The target is a Brassica reverse transcriptase zinc-binding domain-containing protein, possibly just one domain of it.

Target sequence: MQTRDHLFLRCEYTQDVWNVVFSRCHPPLASFSDWSELLSWIRAAATPELKLLRKLTSQATIFHLWKQRNNLIHNHISLSPVSIFYCIDKELKNIISARKGRKYFRSLMSMWLK

Starting antibody Fv, with VH and VL each numbered sequentially: VH: EVQLVESGGGLVQPKGSLKLSCAASGFTFENASMNWVRQAPGKGLEWVARIESMFFDGVTYYADSVKDRFTISRDDSQSMLYLQMNNLKTEDTAMYYCVRRRFDYWGQGTSVTVSS VL: DIQMTQSPASLSASVGETVTITCRASGNVDNSLAWFQQKQGKSPQLLVYNANTLKDGVPSRFSGSGSGTQYSLKINSLQPEDFGSYYCQHFYKIPFTFGGGTKLEIK

Modelled complex:
Amino acid sequence: MQTRDHLFLRCEYTQDVWNVVFSRCHPPLASFSDWSELLSWIRAAATPELKLLRKLTSQATIFHLWKQRNNLIHNHISLSPVSIFYCIDKELKNIISARKGRKYFRSLMSMWLK
Amino acid sequence: EVQLVESGGGLVQPKGSLKLSCAASGFTFENASMNWVRQAPGKGLEWVARIESMFFDGVTYYADSVKDRFTISRDDSQSMLYLQMNNLKTEDTAMYYCVRRRFDYWGQGTSVTVSS
Amino acid sequence: DIQMTQSPASLSASVGETVTITCRASGNVDNSLAWFQQKQGKSPQLLVYNANTLKDGVPSRFSGSGSGTQYSLKINSLQPEDFGSYYCQHFYKIPFTFGGGTKLEIK
């Protein structure tokens, strides 16, 4: 019935996380139904810098949602969507800081922080 | 508008069984984790059981006081939450509430009395 | 399991007073804590979540604070509709336990 895409993109818990992330990188008009819609949103970015930011944030979000899914199932820890966002934010800041001399990375911190 | 309407409560003898239902509307039920919480007369709140959405593989959790006697289940196509209660005890007497997600919406409750 | 110790168990106050209810967790709950109000004969209602965030529609005279194992709900300028029972609950680790409750009565 539901695909894996649908579970990671449209579950009420996952939407709370995605909504905060999307607010940092020009949010889409609607929730995504599948991975191809997410990829289209990434590709539709007006600049290469925004496209890179959308890619990095999407990858980090998917990873941390997967990690929390395993954390609840196996360890019974129920982190809030806000707590997951803080993990994503920390990872993004670390990635951007470590690569600030690379192509398209120079402006990403200011874009992410606002 | 979110609505949660419990039903199926009543008077039952010890060691009996009862199945509670909760009809949900006003949100995409299949995407939400759901809980049962109970309140004995004149007492505080006790979390009873939780069932996750399929994002978390629909895993279920129970308070120690009800493990192996109660079963939480859901029917996403009908937007229904259930609590099957077996081997009931007098200490199970309570108002039972259907509760959404991280406890943001509560139903009106259905009353269960376990008495000889 | 994380246990929530709520105090006081009961409290009498007059309209216009400010009251504080406290909740202590037996282990860190990392601000995954909520406060609920239950008026007599009604279902509980969420007031505060994530320790200090008011649910939409809750009057600003309610506020939550705390971190780690110590949390408080403050009600400024009590109104007649604020009397009832109050509960804290954590959502950090299963099982999700409630405090014992505080009955707030009109003096």
């Amino acid at each position: 019935m539901q695909t894996r895409d649908h579970l990671f993109l449209r579950c009420e818990y996952t939407q709370d996380v995605w909504n905060v992330v999307f607010s940092r990188c020009h949010p889409p008009l609607a929730s995504f139904s599948d991975w191809s819609e997410l990829l289209s949103w990434i590709r539709a970015a007006a600049t290469p810098e925004l496209k890179l930011l959308r890619k990095l944030t999407s990858q980090a979000t998917i990873f941390h949602l997967w990690k929390q899914r395993n954390n609840l199932i196996h360890n019974h820890i129920s982190l809030s969507p806000v707590s997951i966002f803080y993990c994503i934010d920390k990872e993004l800041k670390n990635i951007i800081s470590a690569r600030k001399g690379r192509k398209y990375f120079r402006s990403l911190m200011s874009m992410w922080l606002k | 508008e979110v609505q949660l309407v419990e039903s199926g409560g009543g008077l039952v003898q010890p060691k009996g069984s009862l199945k509670l239902s909760c009809a949900a509307s006003g949100f995409t039920f299949e995407n939400a984790s759901m809980n049962w919480v109970r309140q004995a007369p004149g007492k505080g709140l006790e979390w009873v059981a939780r069932i996750e959405s399929m994002f978390f593989d629909g895993v279920t959790y129970y308070a120690d006081s009800v493990k192996d006697r109660f079963t939480i289940s859901r029917d996403d196509s009908q937007s229904m939450l259930y609590l099957q209660m077996n081997n009931l005890k007098t200490e199970d007497t309570a108002m039972y509430y259907c509760v959404r997600r991280r406890f943001d919406y509560w139903g009106q409750g259905t009353s269960v009395t376990v008495s000889s | 399991d994380i246990q929530m110790t709520q105090s006081p168990a009961s409290l009498s106050a007059s309209v216009g007073e400010t009251v504080t209810i406290t909740c202590r967790a037996s282990g860190n709950v990392d601000n995954s804590l909520a406060w609920f109000q239950q008026k007599q004969g009604k279902s509980p209602q969420l007031l505060v979540y994530n320790a200090n965030t008011l649910k939409d529609g809750v009057p600003s005279r309610f506020s939550g604070s705390g971190s780690g194992t110590q949390y408080s709900l403050k009600i400024n300028s009590l109104q007649p509709e604020d009397f009832g029972s109050y509960y804290c609950q954590h959502f950090y680790k299963i099982p999700f336990t409630f405090g014992g409750g505080t009955k707030l009565e009109i003096k």

All structures here are computed rather than measured, as is every verdict on whether a mutation strengthens, weakens or maintains binding.

## Candidate 1

What does VH N31D with VL S32E/F91R do to the starting design?

It brings a predicted gain and becomes the baseline. VL S32 in CDR-L1 had no steady contact, whereas the longer glutamate packs against target L79 and S80 and hydrogen-bonds to S80 and S83. Carboxylates suit such hydroxyl and backbone donors, so this is the likeliest contributor. VH D31 gives up hydrogen bonds to the target backbone at R10 and E12, while VL 91 still only grazes target S78. Elsewhere, VH D57 gains a salt bridge to target R4, and VH R101 loses one to D16.

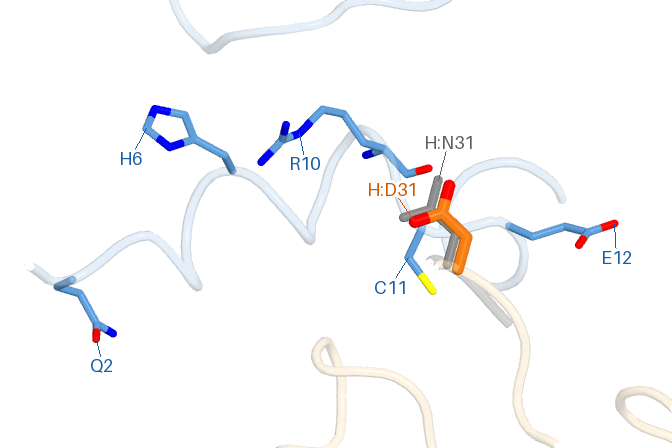
VH N31D near target R10, C11 and E12, with the old side chain gray, the new one orange and target residues blue. Dashes in these pictures mark polar contacts in a single prediction; only those that persist from model to model count as bonds in the text.

## Candidate 2

How does VH S53P/M54E with VL I94M compare?

The result is a predicted gain, and all three mutations carry forward. In CDR-L3, VL M94 keeps the backbone hydrogen bond to target H76 and adds packing against it, perhaps through methionine's flexible reach. In CDR-H2, VH E54 rests on target L7, which methionine only brushed, and VH V59 now meets I73. VH P53 makes no steady contact but may stiffen the loop. The credit cannot be divided.

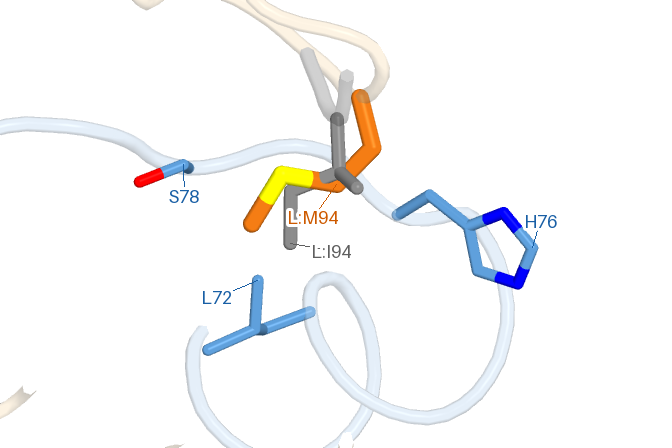
VL I94M with target L72, H76 and S78.

## Candidate 3

What happens with VH D31N/F56R and VL N50T?

A large loss is predicted. The VH F56 ring lay against target Y13, R69 and L72, but arginine keeps only L72 and brings positive charge near R69. Neighbouring VH F55 also slips off target F8 and T14, suggesting a disturbed CDR-H2. VL T50 loses the hydrogen bond to target S80. VH N31 recovers its bond to the target's R10 backbone, evidently without making up the difference.

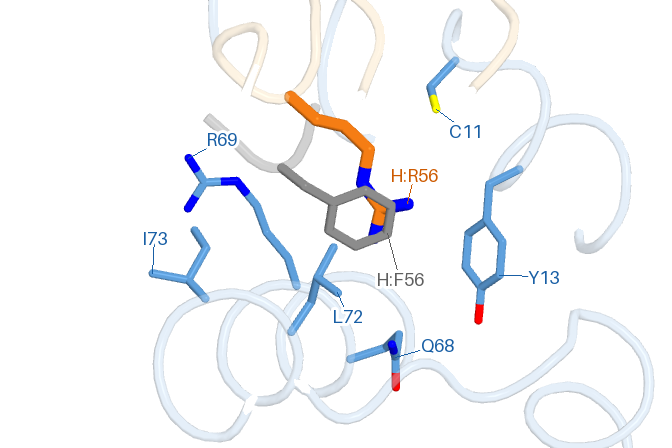
VH F56R among target Y13, R69 and L72.

## Candidate 4

Where does VH E52V/F55M with VL K93M lead?

It leads to a large predicted loss. The complex cannot be modelled reliably, so only the old contacts offer clues. VH F55 sits among target L7, F8, C11, T14, L65 and R69, a largely hydrophobic pocket that methionine may fill less well than a flat ring. VH E52 and VL K93 also provided packing, against target L72 and I77 respectively.

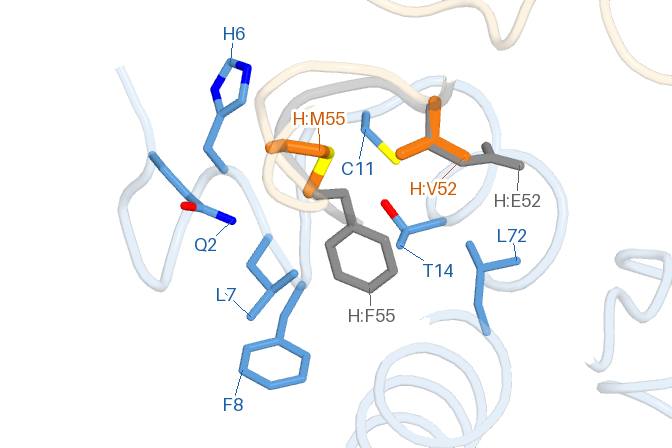
VH F55M/E52V near target L7, F8, C11, T14 and L72.

## Candidate 5

What is the effect of VH E54D/R102T with VL F96M?

The predicted loss is large, and no dependable binding arrangement emerges. In the baseline, VH R102 in CDR-H3 hydrogen-bonds to target S78 and packs against S80, VL F96 leans on S78, and VH E54 touches L7. Shortening both VH side chains while removing the VL ring may withdraw too much support at once.

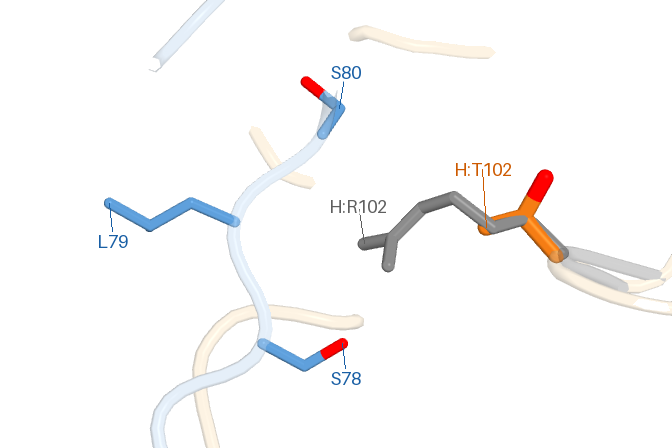
VH R102T, placed on the baseline's pose, beside target S78, L79 and S80.

## Candidate 6

How does the design respond to VH F55M/F56V and VL R91S?

It suffers a large predicted loss, leaving its position on the target uncertain. Both CDR-H2 rings disappear, the one in the pocket by target L7 and F8 and the one against Y13 and L72. The replacements remain hydrophobic, so shape and size may matter too. VL R91 had little direct contact to lose.

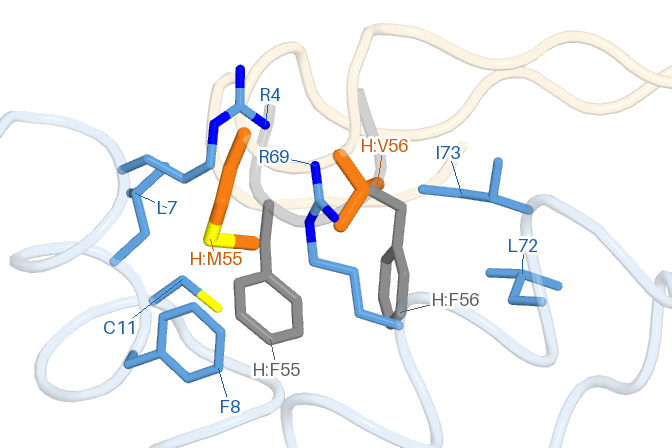
VH F55M/F56V, placed on the baseline's pose, near target L7, F8, R69 and L72.

## Candidate 7

What about VH F55Y/F56L/R102S?

This gives a large predicted loss with no trustworthy model of the complex. Tyrosine keeps the ring at VH 55 but adds a hydroxyl that the hydrophobic pocket may not accommodate. Leucine offers target Y13 no aromatic face, and serine probably cannot reach S78 as VH R102 did. Any of these could be responsible.

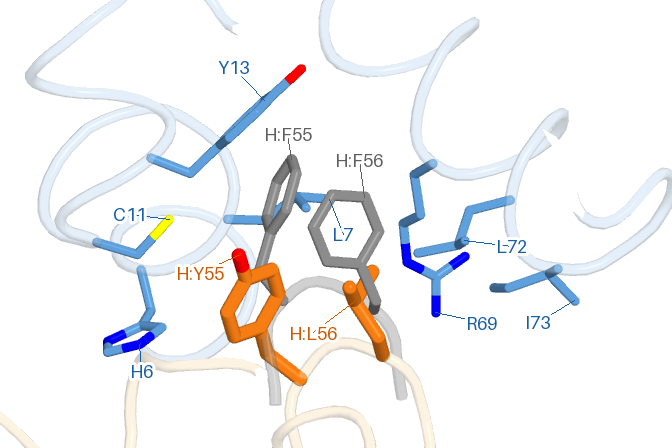
VH F55Y/F56L near target L7, C11, Y13, R69 and L72.

## Candidate 8

What does VH D104N, in CDR-H3, do alone?

It yields a predicted gain and joins the baseline. Neither side chain touches the target steadily, so the effect appears indirect. Removing a negative charge beside the loop's arginines may free them to face the target's acidic E12 and D16. VH R100 gains a salt bridge to E12, VH R101 shifts its packing from E12 to Y13, and VH R102 releases its hydrogen bonds to S78. VH D31 also regains the backbone bond to target E12.

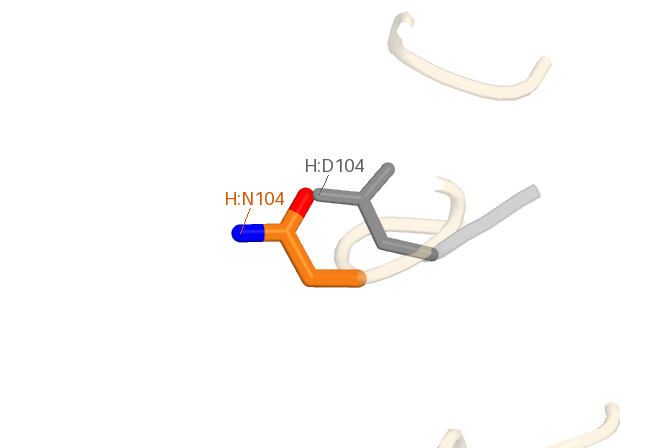
VH D104N, with no target residue close enough to draw.

## Candidate 9

Does VL K55H, in CDR-L2, make a difference?

Predicted binding is essentially unchanged, and the baseline keeps lysine. Neither residue contacts the target steadily, which may explain why the change in shape and charge passes unnoticed.

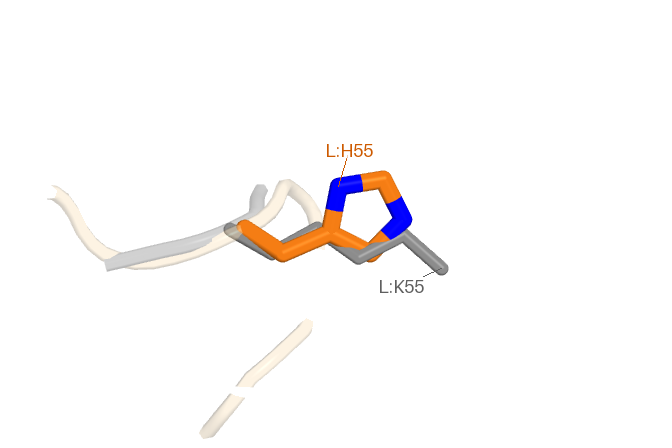
VL K55H, with no target residue within drawing range.

## Candidate 10

How does VH G58Y with VL V29I/F96L fare?

It shows a predicted loss. VL L96 no longer reaches target S78, and neither VH 58 nor VL 29 makes steady contact before or after. VH D57 loses its salt bridges to target R4 and R69, and VH Y61 its hydrogen bond to the L72 backbone, despite extra packing from VH F56 and V59. Replacing the flexible glycine may have reshaped CDR-H2.

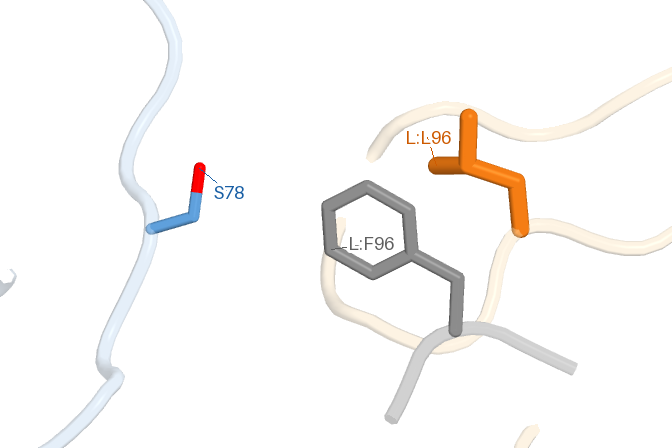
VL F96L beside target S78.

## Candidate 11

What follows from VH D31S/F56M with VL R91E?

A large predicted loss follows, and the antibody cannot be placed with confidence. Serine cannot form the salt bridge that VH D31 now makes with target R10, and methionine removes the ring lying against Y13, R69 and L72. The charge reversal at VL 91 might also matter, although that residue scarcely meets the target.

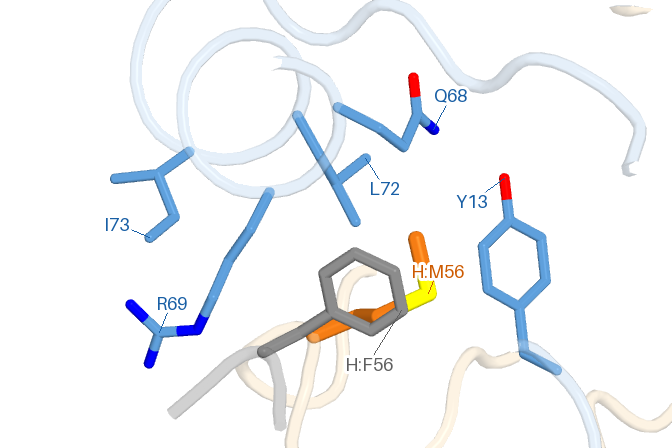
VH F56M among target Y13, R69 and L72.

## Candidate 12

What is the verdict on VH F56L with VL R91N/F96L?

It is a large predicted loss, without a reliable structure to inspect. Two rings become leucines, which probably cover less surface at target Y13 and L72 (VH 56) and at S78 (VL 96). Candidate 10 kept a defined interface with VL F96L, so suspicion leans toward the other mutations or the combination.

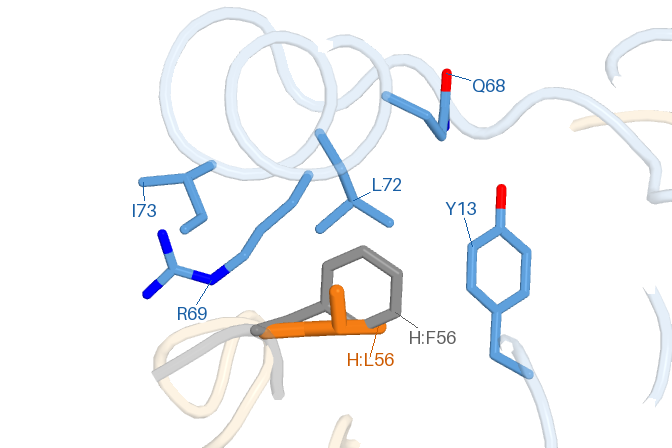
VH F56L near target Y13, Q68, R69 and L72.

## Candidate 13

What does VL V29I do by itself?

Predicted binding holds level, so valine stays. This CDR-L1 position has no steady target contact with either residue. The added carbon seems harmless, which points to the other two mutations as the source of candidate 10's loss.

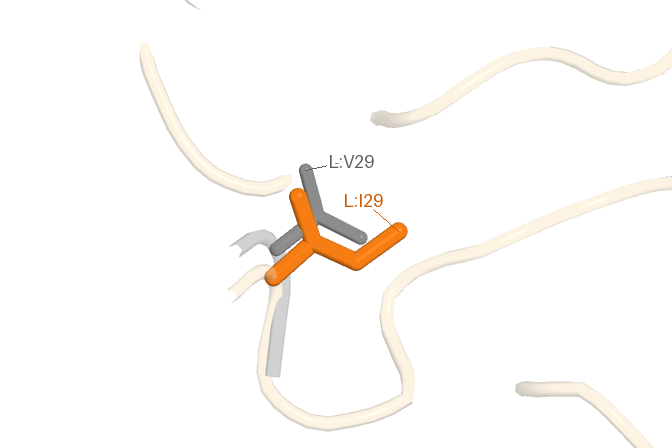
VL V29I, with no target residue near enough to show.

## Candidate 14

How does VH R101Y with VL E32N/R91N turn out?

The outcome is a predicted loss. VH Y101 packs against target E12, Y13 and D16 and hydrogen-bonds to D16, but cannot replace arginine's salt bridges to these acids. VH R102 also leaves them, turning toward S78, S80 and P81. The shorter VL N32 keeps only its bond to the target's S80 backbone, and VL 91 still just skims S78. Both polar networks thin out, so either could explain the loss.

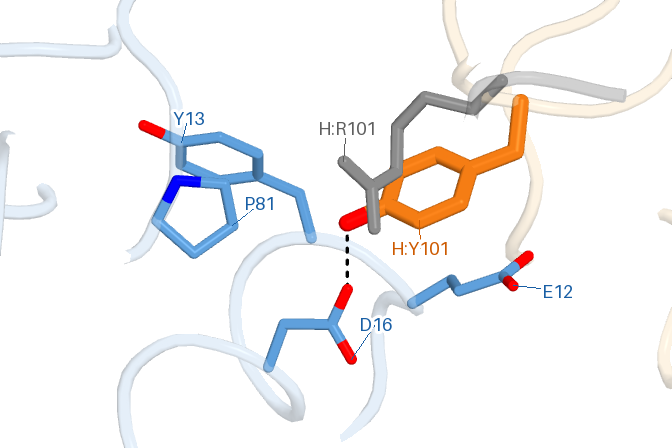
VH R101Y with target E12, Y13 and D16.

## Candidate 15

What comes of VH E52V/F55Q/R101K?

The model predicts a large loss and settles on no credible complex. Glutamine puts a polar amide where VH F55 filled the target's hydrophobic pocket, and valine alters the VH 52 contact with L72. Lysine preserves the charge at VH 101 but may bridge target E12 and D16 less well than arginine's broad tip.

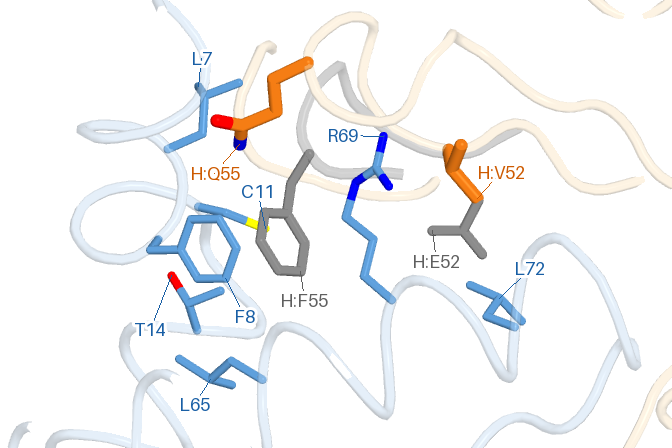
VH F55Q/E52V, placed on the baseline's pose, near target L7, F8, L65 and L72.

## Candidate 16

How does VH A32H/F56Y with VL E32Y perform?

Its predicted loss is large, with the binding geometry unresolved. Tyrosine at VL 32 removes the carboxylate that bonded to target S80 and S83. Histidine may crowd target E12, which VH A32 only brushed, and VH Y56 adds a hydroxyl near Y13 and L72. These possibilities cannot be separated.

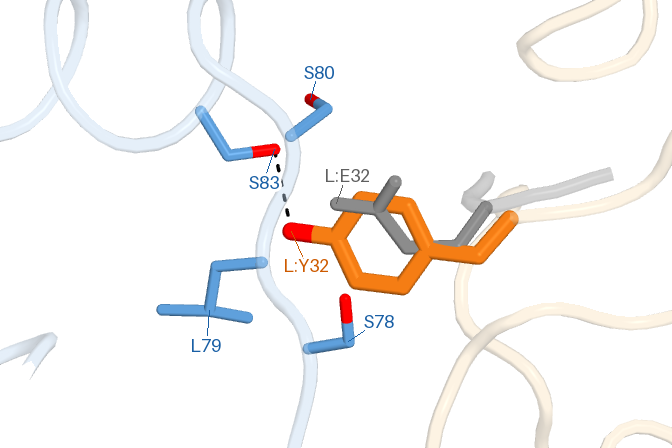
VL E32Y beside target L79, S80 and S83.

## Candidate 17

What changes with VH R102Q alone?

There is no appreciable change in predicted binding, and the baseline retains arginine. VH R102 packed against target E12 and formed a salt bridge with D16, whereas glutamine simply hydrogen-bonds to D16. A neutral donor seems sufficient, perhaps because VH R100 and R101 already supply positive charge.

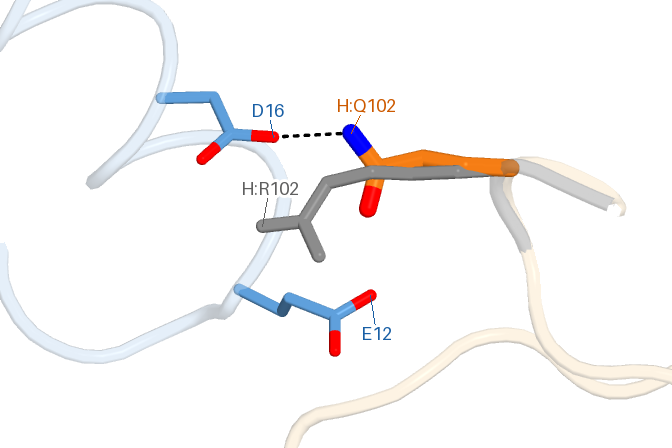
VH R102Q with target E12 and D16.

## Candidate 18

What does VH A32P/E54N with VL N50S produce?

It produces a large predicted loss. VH P32 packs against target E12 and VH N54 still touches L7, while VL S50 drops the hydrogen bond to S80 and VL M94 loses its packing on H76. These modest changes do not fully explain the result. Proline might strain CDR-H1, or the charge at VH 54 might matter.

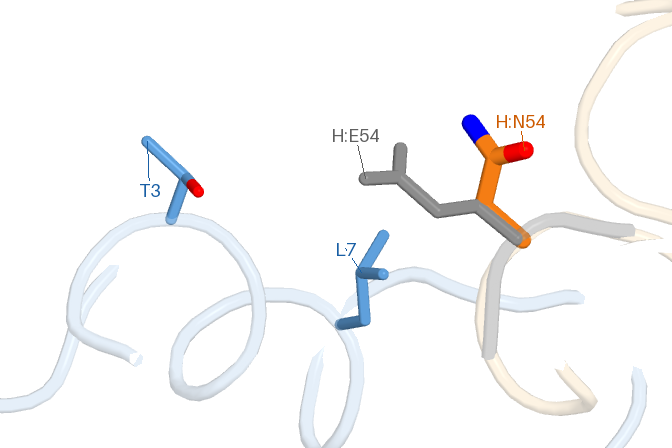
VH E54N near target T3 and L7.

## What the predictions favor

Candidate 8 is the best design overall, a large predicted gain over the start with a confidently modelled interface. It carries VH N31D/S53P/M54E/D104N and VL S32E/F91R/I94M.

Final sequence: VH: EVQLVESGGGLVQPKGSLKLSCAASGFTFEDASMNWVRQAPGKGLEWVARIEPEFFDGVTYYADSVKDRFTISRDDSQSMLYLQMNNLKTEDTAMYYCVRRRFNYWGQGTSVTVSS VL: DIQMTQSPASLSASVGETVTITCRASGNVDNELAWFQQKQGKSPQLLVYNANTLKDGVPSRFSGSGSGTQYSLKINSLQPEDFGSYYCQHRYKMPFTFGGGTKLEIK

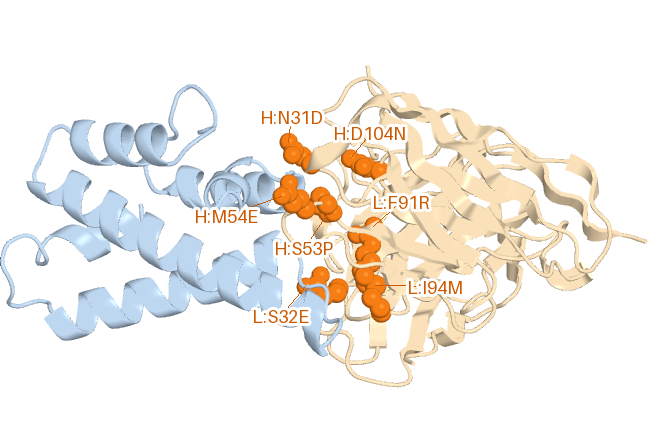
The final complex, with the target pale blue, the binder pale orange and side chains that differ from the start as orange spheres.

The predictions favor phenylalanine at VH 55, in the pocket around target L7, F8 and L65, and at VH 56, against Y13, R69 and L72. Every candidate replacing either shows a large predicted loss, though always alongside other mutations.

Around these rings, they favor complementary charges. Acidic VH E30 and D31 meet target R10, and VH D57 meets R4 and R69. VH R100 and R101 face the target's acidic E12 and D16, with neutral asparagine preferred over aspartate at VH 104. VH 102 accepts either arginine or glutamine.

Along target H76 to S83, the favored design uses a long hydrogen-bond acceptor at VL 32, an amide at VL 50, and backbone bonds and packing from VL Y92 and M94, with F96 against S78.

The changes to avoid, judging from combined mutations, are replacing the CDR-H2 rings, adding bulk at VH G58, removing the charge at VH 101 and shortening VL E32 or N50. Mild substitutions at VL 29 and 55 offer no predicted benefit.